A nanobody against a Pseudomonas peptidase inhibitor I78 family protein

The starting design was a 117-residue nanobody, modelled against a helix and neighboring residues of a peptidase inhibitor I78 family protein from Pseudomonas.

Target sequence: MREDGPAHVGPSNFNRKNTMTNEEVLRTLAHLVGTPYAPALKDTIRTLTGRTRVVGPNEMCTREYDVERIQIKAGADLLIQGFDFN

Starting nanobody: QVQLVESGGGLVQSGDSLRLSCTASGRTSGISTMGWYRQAPGKRRELVADISRGGTTNYADSVKGRFTISRDNTKDTVYLQMNSLKPEDTAVYYCNALDSSRLRLYWGKGTQVTVSS

Predicted structure:
């Protein structure tokens, strides 16, 4: 059982920018490639990444560029091909 | 655009070893992490191992102590040494590369590894 020394109280624990980077998002979601897309996957991705703006394949989104918005990419067979940030 | 080409797969017996290699070509300057995933029939694609440009490795628990990932940055090539293979290691093995500058994951077409008892 893990008993650590005193928790470090530093900027990393209380950093306002404590969000997953886009690189970390790509690594976290890599296991989804090749699986079928279903709308419930958006909630799964939100939970896994902490990102609120997740857009499925073939869904409308605003034309604004948003570096934190996850765009799910899928083929005509609805198998996931990857993820973009736009 | 980055292309990944895997090699080294095949049919082997339980207890055998195989070495996979994967070479990236094209616009490879932004690649930070390379690695291997595998997918068995009816299962999700799962991480096997990856390695950063600086040499930091990460392994799935199921392969620790049996598989070793290494990387030659001058050749943009990643290797997976698979020792003590088991039937449950049977899968298509996919090379993968993260391009940090373009925020894109690239995937190879996969190479079949089949381990018979």

From the nanobody's CDR3 loop, L98 rested against target E23, S100 hydrogen-bonded to that glutamate, L103 lay on target N22 and F85, and L105 met target L26. In the framework, Y37 touched target A30, R44 touched H31, and W107 covered A30 and V33. Numbering runs sequentially along each chain and follows no antibody scheme. All structures and binding changes described here are computational predictions, not experimental observations. Each round mutated the best design so far, called the incumbent.

Round 1 combined T33P, S100G and L105I, and was predicted to be harmful. The nanobody could no longer be placed reliably on the target. Glycine removed the hydroxyl that had bonded to target E23, while the other mutations altered side chains beside target R27 and L26, so no single cause could be assigned.

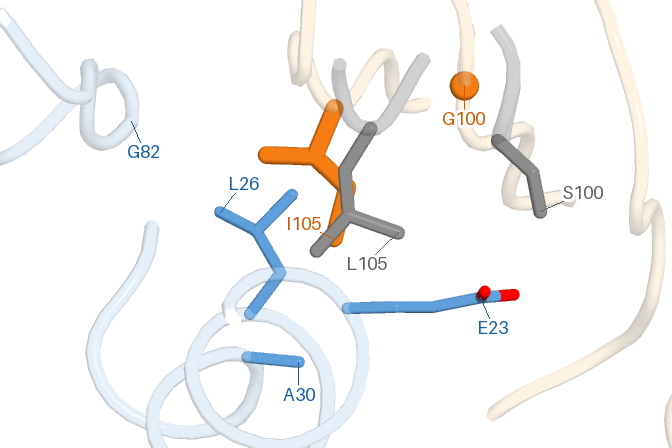
L105I and S100G near target E23, L26, A30 and G82, with old side chains in gray, new ones in orange and target residues in blue. In every panel, a dashed line is a polar contact in that particular model; a bond that most other predictions lack is treated as absent in the text.

Round 2 tried L103S, which was predicted to be beneficial. Leucine had contacted target N22 and F85, whereas serine kept only F85. A small polar residue may be easier to accommodate near the polar N22, though the contacts alone did not explain the gain. This variant became the incumbent.

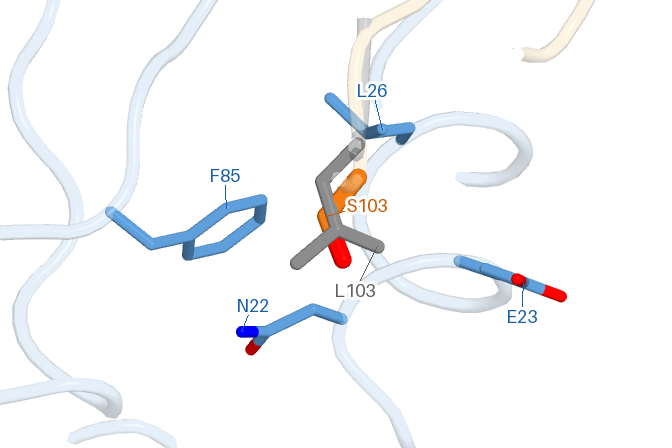
L103S with target N22, E23, L26 and F85.

Round 3 introduced T33W, S100R and R104T, and the result was expected to be a stronger binder. In CDR1, threonine had only grazed target R27, but tryptophan lay against both E23 and R27 and hydrogen-bonded to E23. Its broad ring and NH donor plausibly suit these long, charged side chains. Binder R100 touched E23 without serine's hydrogen bond, and position 104 gave up a salt bridge to target D84 for a faint contact with L26.

Elsewhere, binder S32 gained a hydrogen bond to E23 and binder L98 reached L26 and R27, while binder R44 let go of target H31. The three mutations shared the credit and were all carried forward.

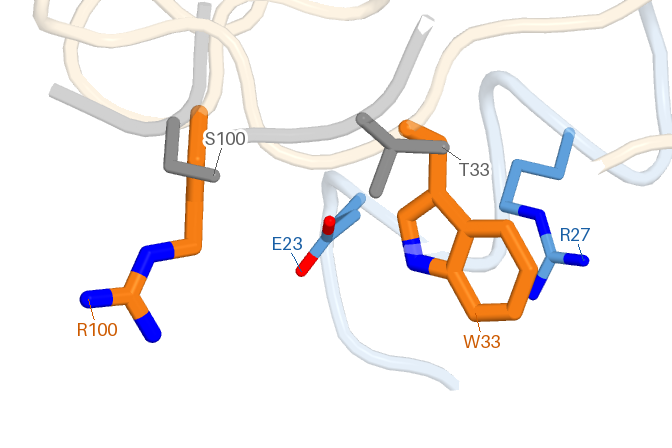
T33W and S100R with target E23 and R27.

Round 4 tested L105I alone, and it was predicted to be deleterious. Leucine had been resting on target A30, but isoleucine met L26 instead, and binder W33 lost its hydrogen bond to target E23. Branching closer to the backbone may have disturbed the fit along the helix.

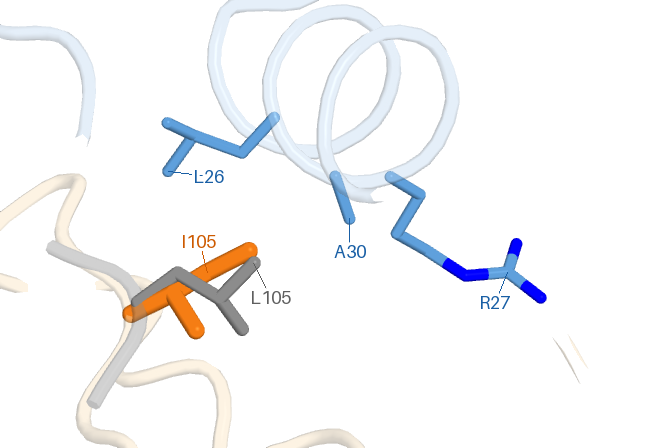
L105I with target L26, R27 and A30.

In round 5, the CDR2 mutation D50W was predicted to be very harmful. Aspartate had formed a salt bridge with target R27, and with tryptophan no dependable binding arrangement emerged. The lost charge, the added bulk or both could have been responsible.

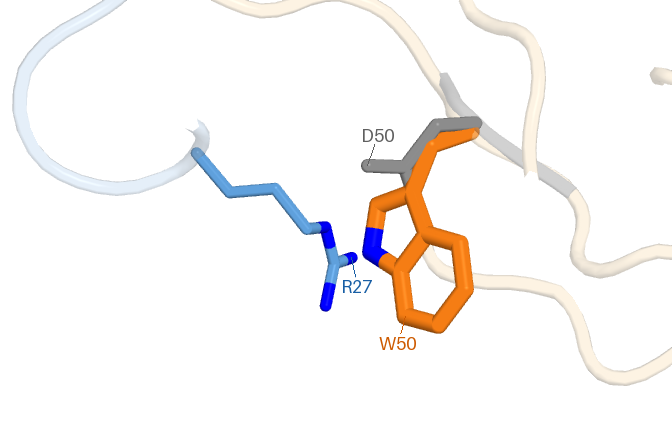
D50W near target R27, with the variant laid onto the incumbent's pose.

Round 6 made L98R, giving what was expected to be a much weaker binder. Leucine had nestled among target E23, L26 and R27, and the variant's placement was uncertain. Arginine was probably too long for that space, and would also bring a positive charge close to R27.

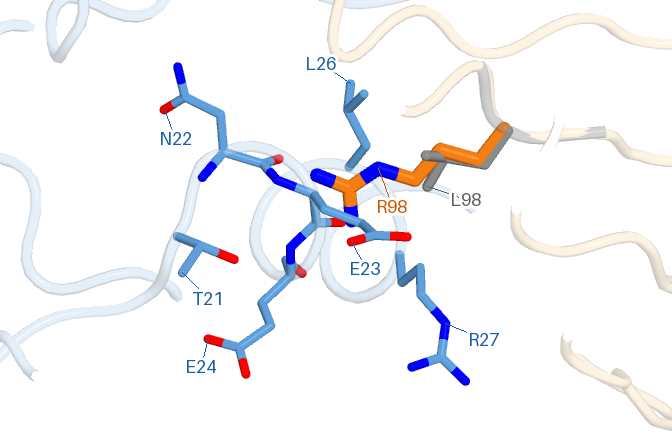
L98R superimposed on the incumbent's pose, with target T21, N22, E23, E24, L26 and R27.

Round 7 tried N58W in CDR2, which was predicted to be strongly deleterious. Asparagine had only brushed target R27, yet its replacement left no convincing complex. So light a contact did not explain the loss, although there may have been too little room for a large ring.

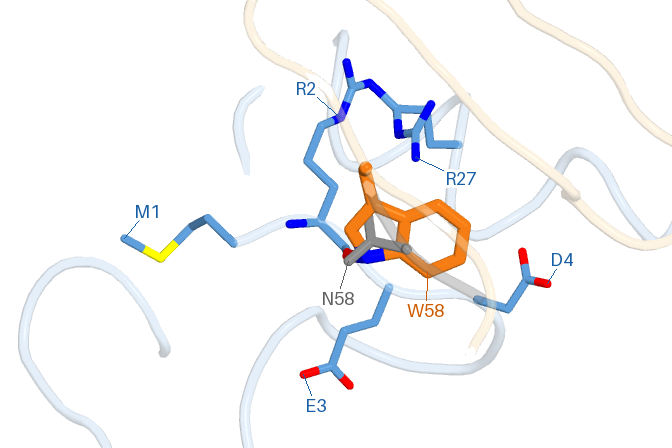
N58W with target M1, R2, E3, D4 and R27.

In round 8, L105T was predicted to be harmful. Like isoleucine, threonine contacted target L26 in place of A30. Both residues branch at the beta carbon, which suggested that leucine's shape mattered here, beyond simply being hydrophobic.

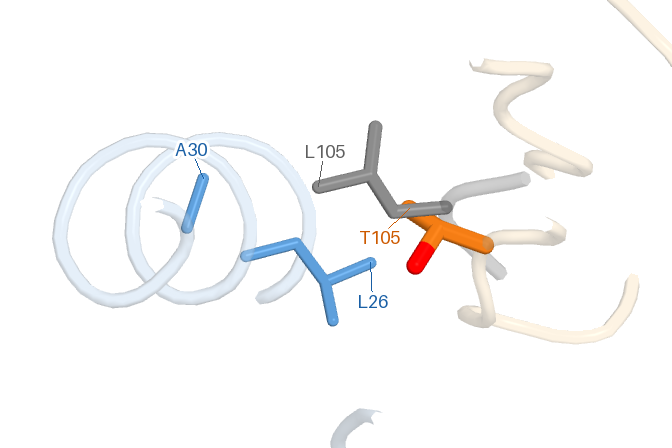
L105T with target L26 and A30.

Round 9 combined S32T, W33L, L98N and R100K, and the variant was expected to be a far weaker binder. Positions 32 and 100 lost their hold on target E23. L33 touched target E23, L26 and R27 but could not supply tryptophan's hydrogen bond, and N98 retained only L26.

The nanobody also shifted. Its Y37, L105 and W107 all left target A30, while Y37 met target V33, R44 met target G34, and T56 made a backbone hydrogen bond with target R27. These new contacts apparently could not replace the old ones, and the round 3 design remained the incumbent.

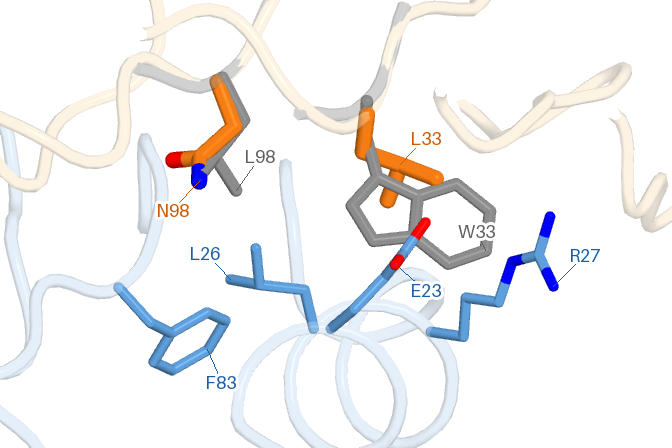
W33L and L98N with target E23, L26, R27 and F83, the old binder laid onto the new pose.

Round 10 brought S52A and R53S in CDR2 together with D99N and R102L in CDR3, a set predicted to be helpful. None of these positions touched the target consistently before or after, although framework R45 gained a contact with target V33. The effect may have been indirect, through loop shape or charge, but the contacts left the cause unclear. All four mutations entered the incumbent.

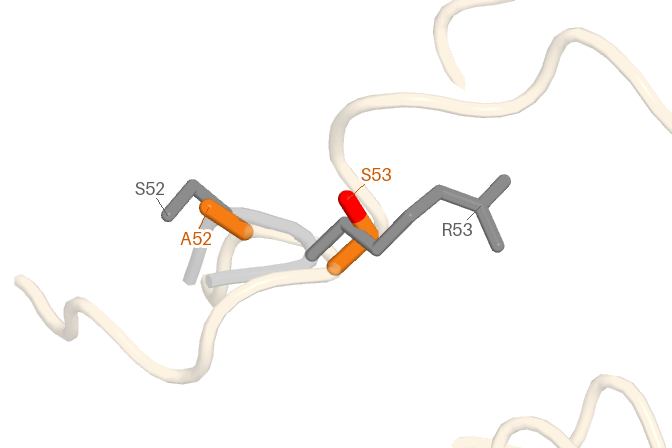
S52A and R53S, with no target residue close enough to be drawn.

Round 11 made the reversion R100S, which was predicted to be highly deleterious. In the incumbent, arginine now both leaned on target E23 and formed a salt bridge with it. Serine offered only a hydrogen bond, suggesting that reach and positive charge served this glutamate better.

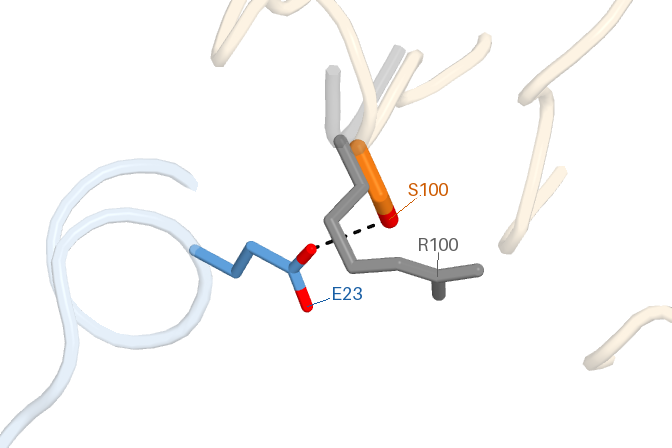
R100S with target E23.

In round 12, D50S was expected to yield a much weaker binder. The carboxylate that paired with target R27 was gone, and no trustworthy pose was found. Since small serine and large tryptophan both fared badly, the missing salt bridge was a likelier common cause than crowding.

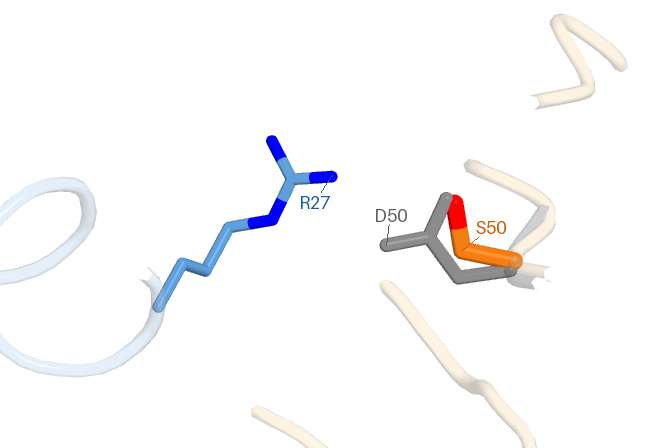
D50S near target R27, with the variant overlaid on the incumbent's pose.

Round 13 combined W33M, D50S, N58S and L98F, and was predicted to be very harmful. All four original side chains had bordered target R27, with W33 and L98 also engaging E23, and the variant could not be positioned with confidence. D50S had done similar damage alone, so little could be learned about the other three.

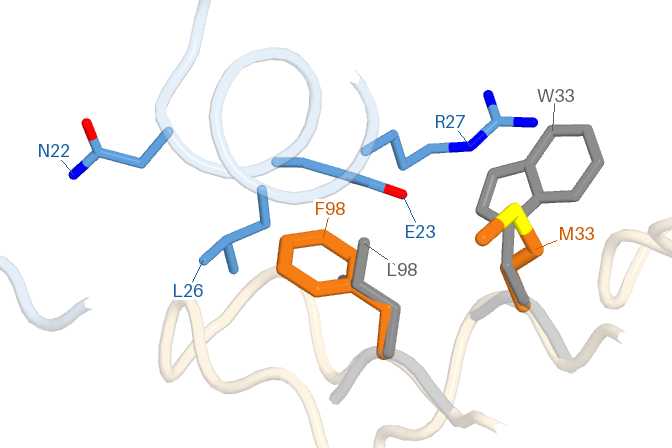
L98F and W33M laid onto the incumbent's pose, with target N22, E23, L26 and R27.

Round 14 introduced S32V, R100G, S103R and L105Y, which together were predicted to be deleterious. R103 kept target F85 and added L26 and a salt bridge to D84. Y105 kept target L26 and A30, reached V33 and F83, and hydrogen-bonded to the L26 backbone.

Around target E23, however, V32 made only a nonpolar contact where serine had bonded, G100 lost the salt bridge and just skimmed L26, and binder W33 lost its hydrogen bond. Binder L98 also left E23, and R45 left target V33. The losses at the glutamate seemed to outweigh the broader contact elsewhere.

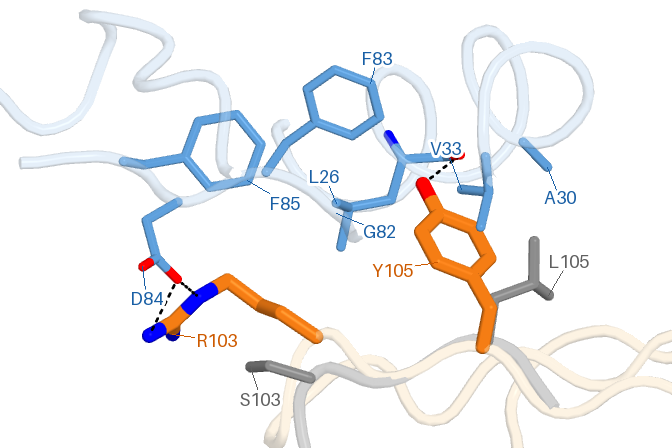
L105Y and S103R with target L26, A30, V33, G82, F83, D84 and F85, the old binder laid onto the new pose.

Round 15 isolated L98F, and it was predicted to be strongly harmful. Leucine's contacts with target E23, L26 and R27 gave way to an unresolved binding mode. Phenylalanine is also hydrophobic, so its larger, rigid ring was the probable difficulty.

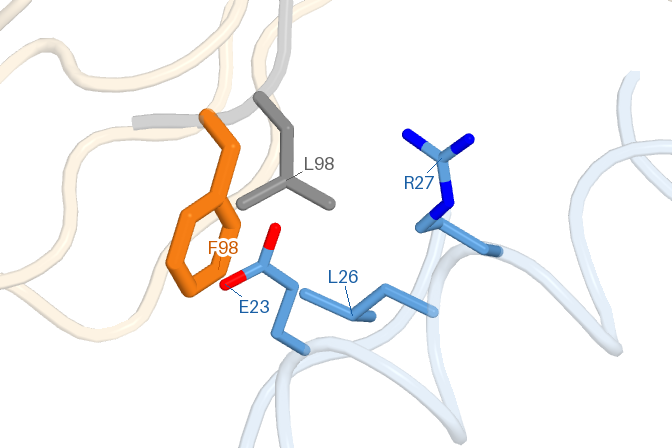
L98F with target E23, L26 and R27.

With L98Y in round 16, the nanobody was expected to be a far weaker binder. It again lacked a reliable placement. Adding a hydroxyl to the ring offered no rescue, consistent with a snug space between target E23, L26 and R27 that suited leucine.

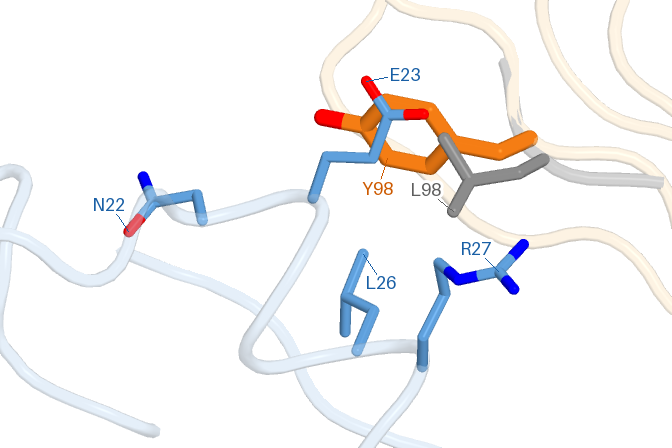
L98Y with target N22, E23, L26 and R27.

Round 17 combined D50W, N58Y, R100K and S103P, and was predicted to be severely deleterious. It changed the salt-bridge partners of target R27 and E23, a light contact with R27, and the serine on target F85. No credible complex resulted, and D50W alone could have accounted for that.

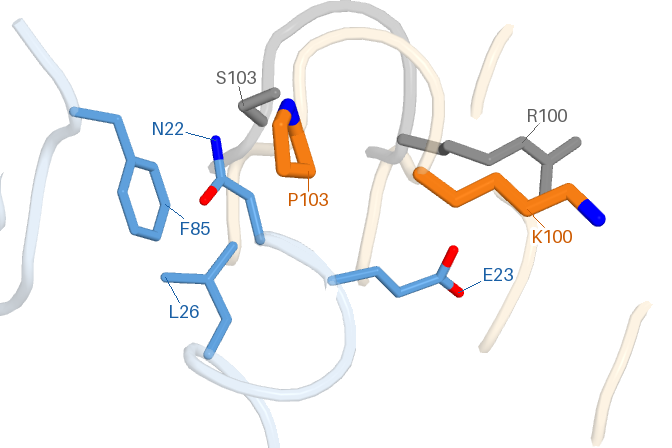
S103P and R100K overlaid on the incumbent's pose, with target N22, E23, L26 and F85.

The best design overall was the round 10 incumbent, expected to be a much stronger binder than the start and modelled with a confident interface. It carried T33W, S52A, R53S, D99N, S100R, R102L, L103S and R104T.

Final nanobody: QVQLVESGGGLVQSGDSLRLSCTASGRTSGISWMGWYRQAPGKRRELVADIASGGTTNYADSVKGRFTISRDNTKDTVYLQMNSLKPEDTAVYYCNALNRSLSTLYWGKGTQVTVSS

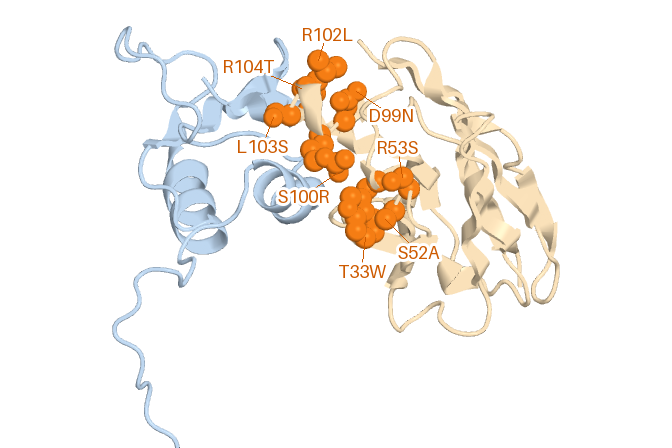
The final complex, with the target in pale blue, the binder in pale orange and side chains that differ from the start as orange spheres.

The predictions favor a binder that engages both E23 and R27 on the target helix. For E23, that means hydrogen-bond donors at binder positions 32 and 33 and arginine at 100. For R27, it means aspartate at 50, with the tryptophan at 33 lying alongside. Leucine at 98 fits between these charges and target L26, while binder L105, Y37, W107 and R45 cover the stretch from target L26 to V33. At 103, beside target F85, serine is preferred to leucine.

The predictions disfavor removing the charge at 50, putting arginine or an aromatic ring at 98, placing tryptophan at 58, and using beta-branched residues at 105. They also suggest that extra contacts around target F83 and D84 are a poor trade for the polar network around E23.